# Mutations in a minibinder against a cupin domain protein

The target was a cupin type-2 domain-containing protein from Actinomycetes.

Target sequence: MRILSLADLPHRSIDAHGSRGFSVGAFGISADAHLVAVTLAPGGVIGPHPANGRQLLVLLSGEAEVAGAEGSVRRLAAGDAAVWEPGEVHETRSPTGMLAMIVEGDLDIGAPGEQVDPGDV

Starting binder sequence: NEDLPPVLLILLSATPDTISFALVFVDPRGRLNIDLFLPGFSDPRRTVEENLAIARAFLRERAEARGLRVVEIESAEQLREGLELLR

A model of the two together, with the target as the first chain:
């Protein structure tokens, strides 16, 4: 299991619209993939099951606790993502309830430190 | 222009410390793209709402420069409907 966190992205200062202290960090994911919206109620669980292919879970709202083959539980906040490899047994829980987007398929996920350059707007 | 391909603009967080979005669209090659944005430190002289408006305007301008029509997503129902637009 691999975790992607927005908080770890490099940030660039932006002066748009007369702003001060405004900065942007970005990174991109490109996929030829199947995409599903998923919700869990508070205390909801997606029990242990194997990934059918490389799978990305992007947390959109709420909190999630995720685990993969290594067994360690990791927390996600909104804007964090988890990546599971084909056949990896994984589990998701949400104490608060969550909205997530699941992407399954041929995922091209940027290397750590690779980013969408905000200056390329 | 409703003929332009859609991009889903999804608000992830709006706090005094963090404003973040996801942009989801299908590129001309038919590949799904997910751009995760963290418009970082907010101007402490502005409210969260004012900083959110600046971040939203910045991201809208960026998406429109790519030839995309912005669809704002605030709920699970809007997300499911928005995903149908990307088909």
């Amino acid at each position: 299991m691999r975790i992607l966190s927005l908080a770890d992205l490099p940030h660039r200062s932006i002066d748009a619209h007369g702003s001060r202290g405004f900065s942007v960090g970005a990174f991109g994911i490109s996929a030829d993939a199947h995409l599903v919206a998923v919700t869990l109620a508070p205390g909801g669980v997606i029990g242990p099951h194997p990934a059918n292919g490389r799978q990305l879970l992007v947390l959109l709202s709420g909190e999630a606790e995720v685990a993969g083959a290594e067994g360690s539980v990791r927390r996600l906040a909104a804007g964090d993502a988890a990546v599971w490899e084909p056949g990896e047994v994984h589990e998701t829980r949400s104490p608060t309830g969550m909205l997530a987007m699941i992407v399954e398929g041929d995922l091209d996920i940027g290397a750590p430190g690779e980013q969408v350059d905000p200056g390329d707007v | 222009n409703e003929d332009l391909p859609p991009v889903l603009l999804i608000l992830l967080s709006a706090t005094p410390d963090t404003i973040s979005f996801a942009l989801v669209f299908v590129d001309p090659r038919g590949r799904l793209n997910i751009d995760l944005f963290l418009p970082g430190f907010s101007d402490p002289r502005r409210t969260v709402e004012e900083n959110l408006a600046i971040a939203r305007a910045f991201l809208r301008e960026r998406a429109e420069a790519r030839g995309l029509r912005v669809v704002e997503i605030e709920s699970a129902e809007q997300l499911r409907e928005g995903l149908e637009l990307l088909r």

All structures and changes in binding were computed from a model's assessment of each variant's interface, not measured.

## Design 1: L12K

Leu12, in the binder's first strand, rested against target Leu60. Lysine was predicted to be tolerated, and the starting design was retained. Lys12 still touched Leu60, probably because its hydrocarbon stem could stand in for leucine.

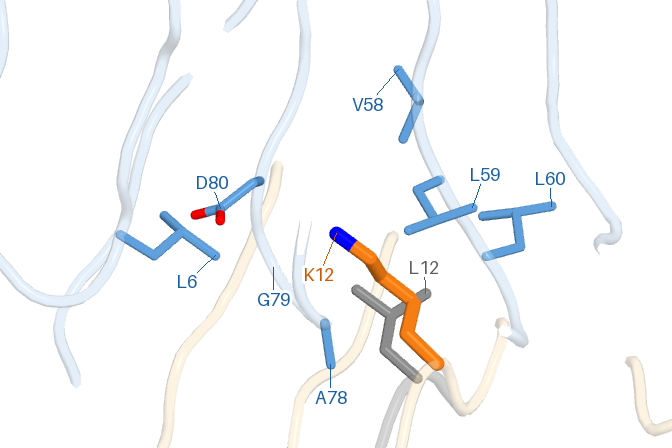
L12K near target Val58, Leu59 and Leu60, with the old side chain in gray, the new one in orange and target residues in blue. Dashes in these pictures mark polar contacts in a single prediction; a bond that most other predictions lack is treated as absent in the text.

## Design 2: L83I

In the binder's second helix, Leu83 lay against target Leu35, Val36 and Ala37. Isoleucine was predicted to improve binding, making this the best design so far. Ile83 kept the same partners, while binder Ile10 and Leu79 gained contact with target Met101. Branching closer to the backbone may have helped this hydrophobic cluster fit together.

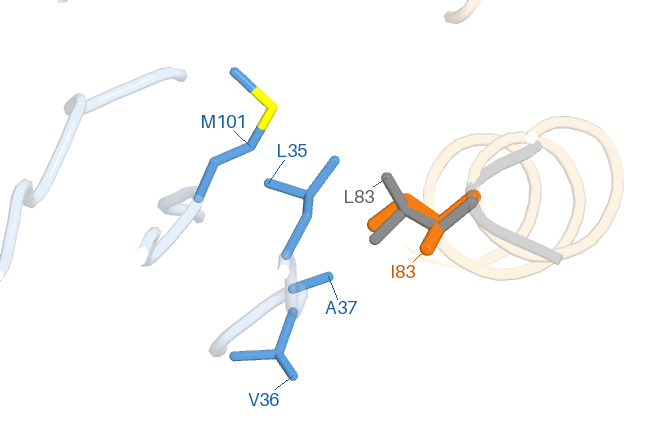
L83I beside target Leu35, Val36, Ala37 and Met101.

## Design 3: L38H

Leu38, in the binder's third strand, touched target Leu6 and His11 and paired through its backbone with Gly25. Histidine was predicted to leave binding about the same and was not adopted. It kept those contacts and added hydrogen bonds to target His11 and the Leu6 backbone, which perhaps only repaid the cost of removing a polar ring from water.

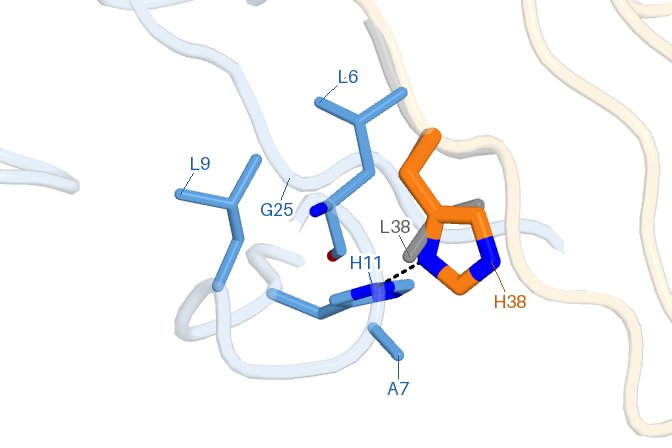
L38H among target Leu6, His11 and Gly25.

## Design 4: L38F

The same binder leucine, next to target Leu6 and His11, was changed to phenylalanine. This mutation was predicted to be damaging and was discarded. Phe38 reached target Ala7 and made a backbone hydrogen bond to His11, so lost contacts did not explain the result. The larger ring may have fitted awkwardly.

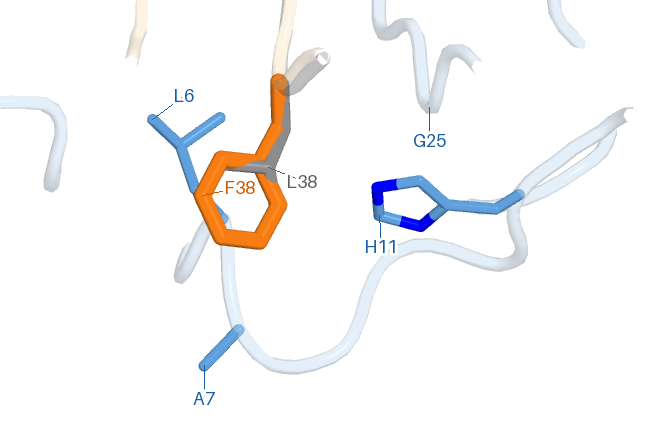
L38F with target Leu6, Ala7, His11 and Gly25.

## Design 5: D35E

Asp35, in the binder's third strand, only grazed target Phe27, Gly28 and Ile29. Glutamate was predicted to be advantageous and joined L83I in the best design so far. Glu35 contacted target Val116, and binder Arg31 formed a salt bridge with target Asp106. Since the charge was unchanged, the benefit probably came from longer reach.

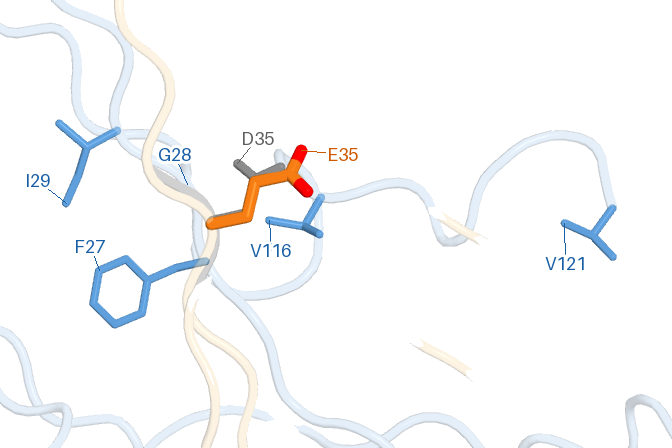
D35E near target Phe27, Gly28, Ile29 and Val116.

## Design 6: S42H

The backbone of Ser42, in a binder loop, was hydrogen-bonded to that of target Gly21. Predicted binding hardly changed with histidine, so serine stayed. His42 preserved the bond, leaned on target Gly21 and Phe22, and hydrogen-bonded to Ser23. The backbone interaction, available to either residue, may have mattered more than these additions.

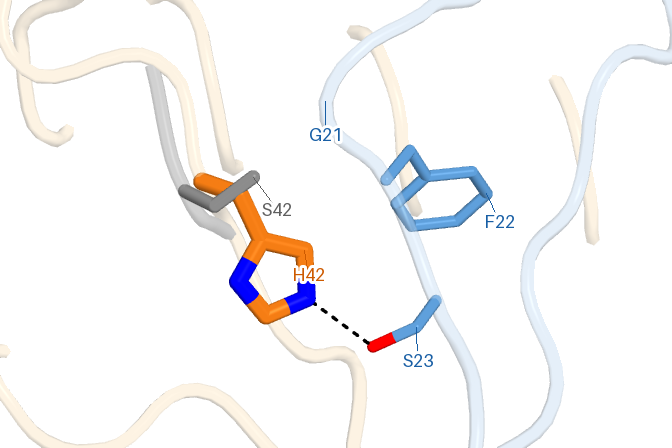
S42H alongside target Gly21, Phe22 and Ser23.

## Design 7: P39F

Pro39, in the binder's third strand, made only glancing contact with target His11, Phe22, Ser23 and Val24. Phenylalanine was predicted to improve binding and was carried forward. Its ring settled against target Phe22 and Val24, although binder Phe37 lost contact with Val24 and the salt bridge from binder Arg31 disappeared. Phenylalanine probably covered this hydrophobic patch better, and removing proline, which lacks a backbone NH, may also have suited the strand.

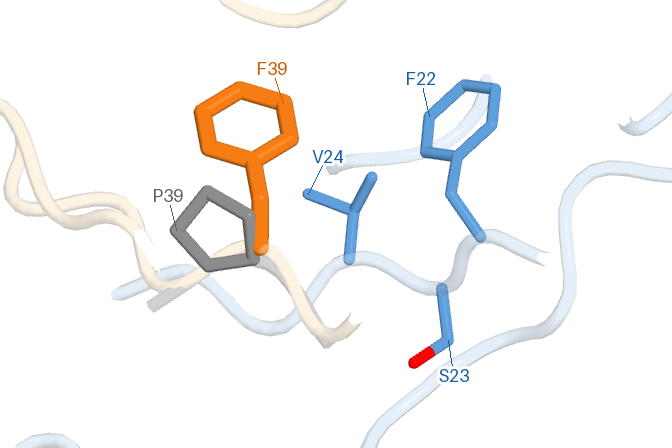
P39F beside target Phe22, Ser23 and Val24.

## Design 8: L52E

Leu52, in the binder's first helix, had no lasting contact with the target. Glutamate was predicted to be tolerated but was not kept. It found no partner either, which probably explained why the new charge mattered little.

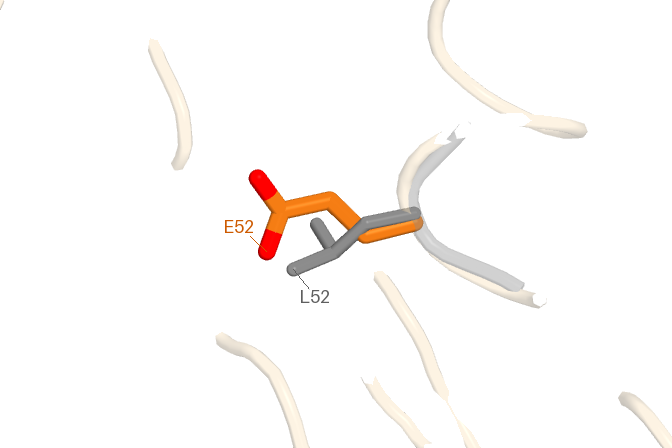
L52E, with no target residue close enough to be drawn.

## Design 9: L38H

Histidine again replaced binder Leu38 beside target Leu6 and His11, now in the D35E/P39F/L83I background. Here it was predicted to be advantageous, giving a new best design so far. His38 retained the packing and strand pairing and hydrogen-bonded to target His11, while binder Arg31 gained a salt bridge with target Asp108. A compact polar ring plausibly suited this partly polar site. The local contacts resembled those in design 3, however, so the benefit apparently depended on D35E, the adjacent P39F, or both.

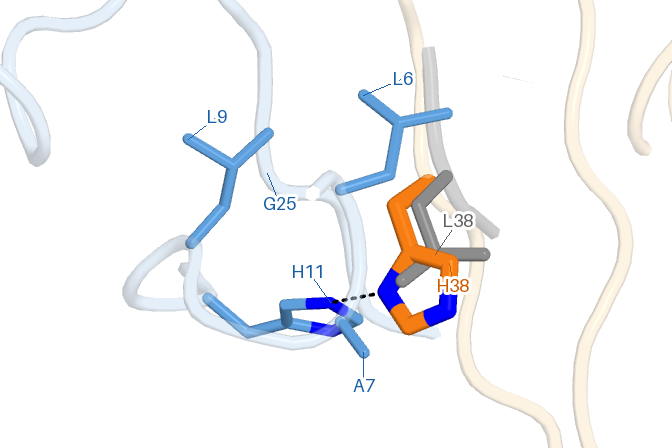
L38H with target Leu6, Ala7, Leu9, His11 and Gly25.

## Design 10: L36A

Leu36, in the binder's third strand, contacted target Leu6 and Val58 and paired with the Phe27 backbone. Shortening it to alanine was predicted to impair binding, and leucine was retained. Ala36 kept the pairing and touched target Leu6 and Phe27 but no longer reached Val58, probably leaving hydrophobic space unfilled.

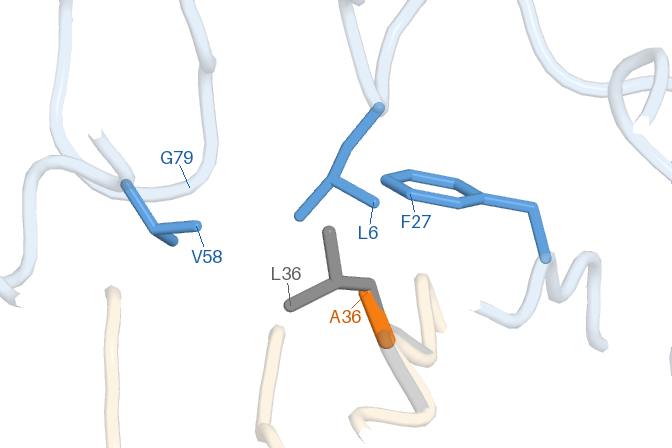
L36A among target Leu6, Phe27 and Val58.

## Design 11: I54L

From the binder's first helix, Ile54 met target Phe22. Leucine was predicted to be neutral and was not adopted. It also met Phe22, suggesting that either branching pattern could serve. Nearby, binder Phe58 lost contact with that ring, while binder Phe39 gained contact with target Ile14.

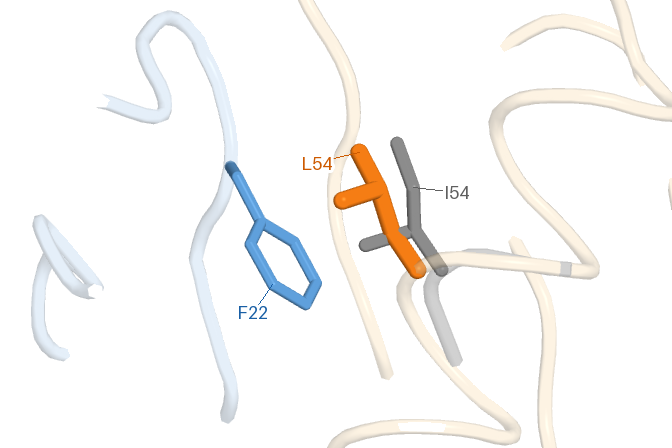
I54L next to target Phe22.

## Design 12: E84A

Glu84, in the binder's second helix, did not consistently touch the target. With alanine, predicted binding was similar, and the best design so far stood. Ala84 also lacked a steady partner, so the charge here probably contributed little to the interface.

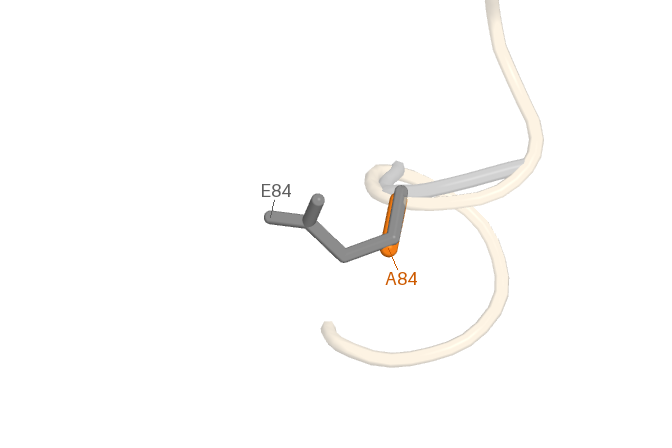
E84A, with no target residue near enough to show.

## Design 13: I10Y

Ile10, in the binder's first strand, sat against target Leu60 and Met101. Tyrosine was predicted to be tolerated, though it was not carried forward. It kept Leu60 and exchanged Met101 for target Leu99, apparently an even trade of hydrophobic partners.

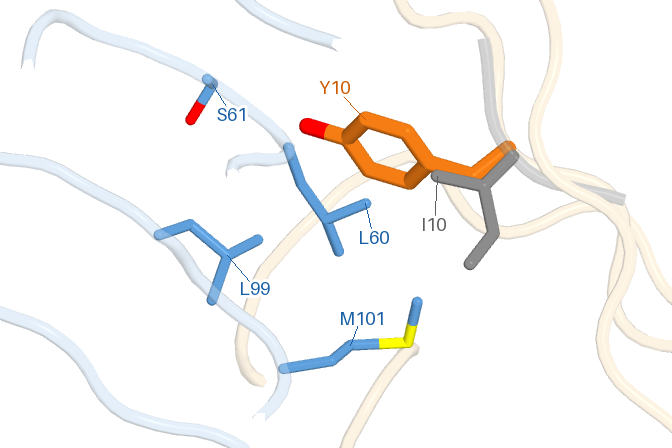
I10Y near target Leu60, Leu99 and Met101.

## Design 14: R31Q

Arg31, in the binder's third strand, hydrogen-bonded to target Ser30, touched Ala31 and formed a salt bridge with Asp108. Glutamine was predicted to make little difference, and arginine stayed. Gln31 kept only the Ala31 contact, but binder Asn33 now hydrogen-bonded to target Ser30. That may have compensated, and the salt bridge seemed dispensable.

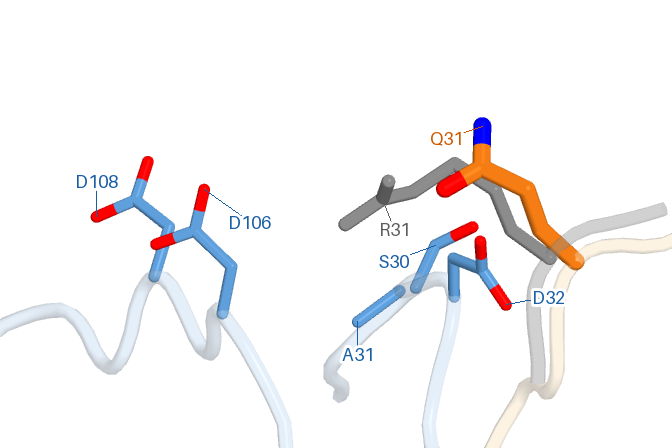
R31Q with target Ser30, Ala31, Asp106 and Asp108.

## Design 15: R46N

Arg46, in a binder loop, hydrogen-bonded to the backbone of target Arg20 and Gly21. The mutation to asparagine was predicted to be tolerated but was not kept. Asn46 had no persistent target contact, suggesting that the arginine's bonds were worth little, as is common where water competes for them.

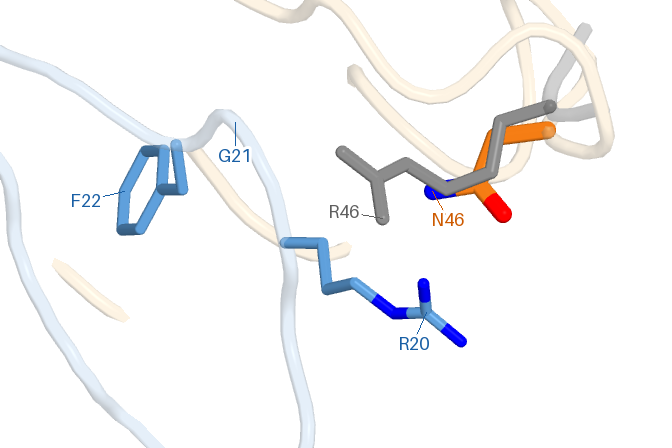
R46N near target Arg20, Gly21 and Phe22.

## Design 16: I54V

Binder Ile54, the helical neighbour of target Phe22, was shortened to valine. Binding was predicted to be essentially unchanged, so isoleucine remained. Val54 still reached Phe22. Together with I54L, this suggested that the exact shape of the aliphatic side chain was unimportant.

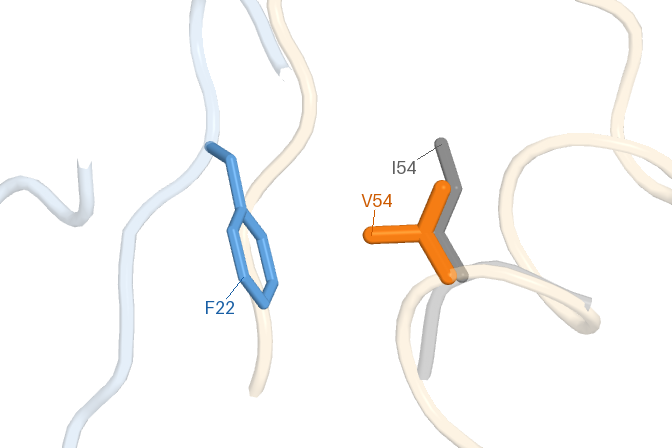
I54V beside target Phe22.

## Design 17: F37I

Phe37, in the binder's third strand, lay over target Ala26. Isoleucine was predicted to be damaging and was rejected. It still touched Ala26, but binder His38 lost its backbone hydrogen bond to target His11, and binder Leu79 lost contact with target Leu60. The flat ring may have helped seat the strand in a way that a branched side chain could not.

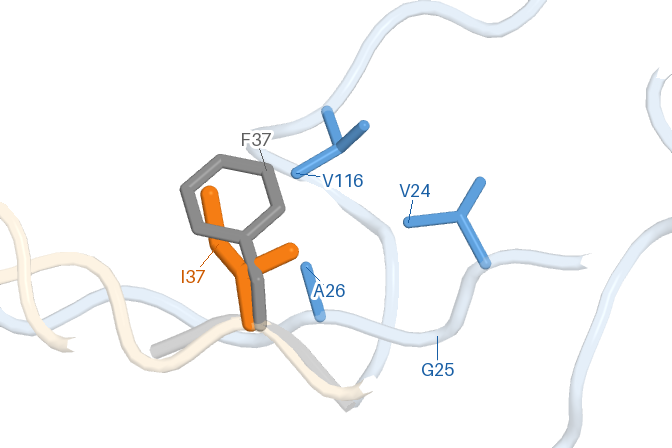
F37I with target Val24, Gly25, Ala26 and Val116.

## Design 18: L32Y

Leu32, in the binder's third strand, paired with the backbone of target Ala31 and touched Leu35 and Val103. Tyrosine was predicted to be tolerated, leaving the best design so far unchanged. Tyr32 kept the pairing and the Leu35 contact and met target Ala33 instead of Val103, so the site apparently had room for either residue.

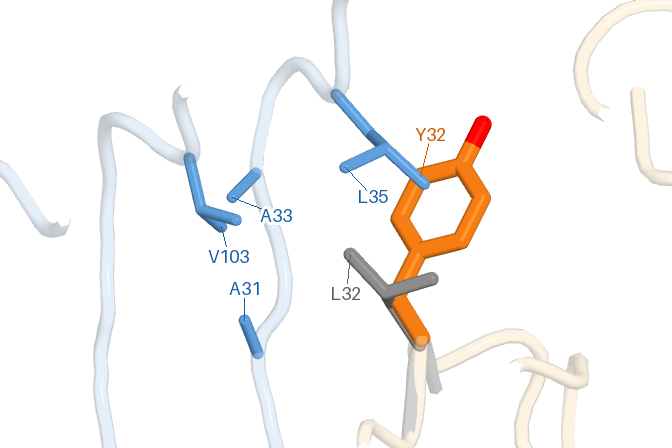
L32Y among target Ala31, Ala33, Leu35 and Val103.

## The final design: D35E/L38H/P39F/L83I

Design 9 was the best overall. Its interface was modelled with confidence, and it was predicted to bind far better than the starting design.

Final binder sequence: NEDLPPVLLILLSATPDTISFALVFVDPRGRLNIELFHFGFSDPRRTVEENLAIARAFLRERAEARGLRVVEIESAEQLREGIELLR

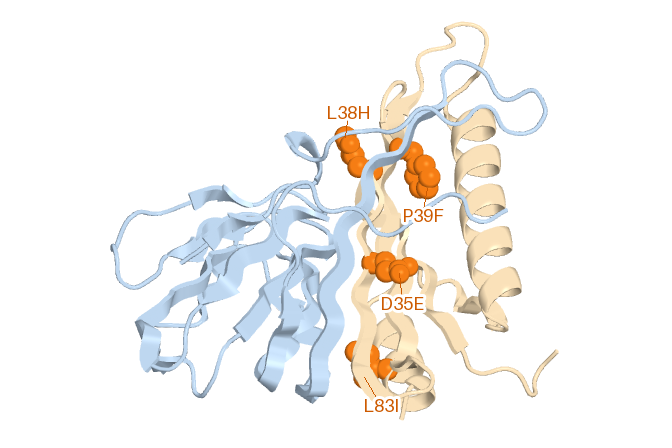
The final complex, with the target in pale blue, the binder in pale orange and the side chains changed by D35E/L38H/P39F/L83I as orange spheres.

The predictions favored a binder whose third strand and following loop paired with the target backbone from Gly21 to Ala31. Along that strand, they preferred the reach of Glu35 toward target Val116, the hydrophobic bulk of Leu36 against target Leu6 and Val58, and the aromatic rings of Phe37 and Phe39 over target Ala26, Phe22 and Val24. Binder His38 offered hydrogen bonds to target His11, but was favored only once Glu35 and Phe39 were present. In the binder's second helix, the β-branched Ile83 was preferred to leucine against target Leu35, Val36 and Ala37.

Binder positions 10, 12, 32 and 54 accepted other side chains that preserved some nonpolar contact, while the polar contacts added or removed at 31, 42 and 46 made little predicted difference. The changes to avoid, according to the predictions, were shrinking Leu36 to alanine, replacing the ring of Phe37 with isoleucine, and placing phenylalanine at position 38.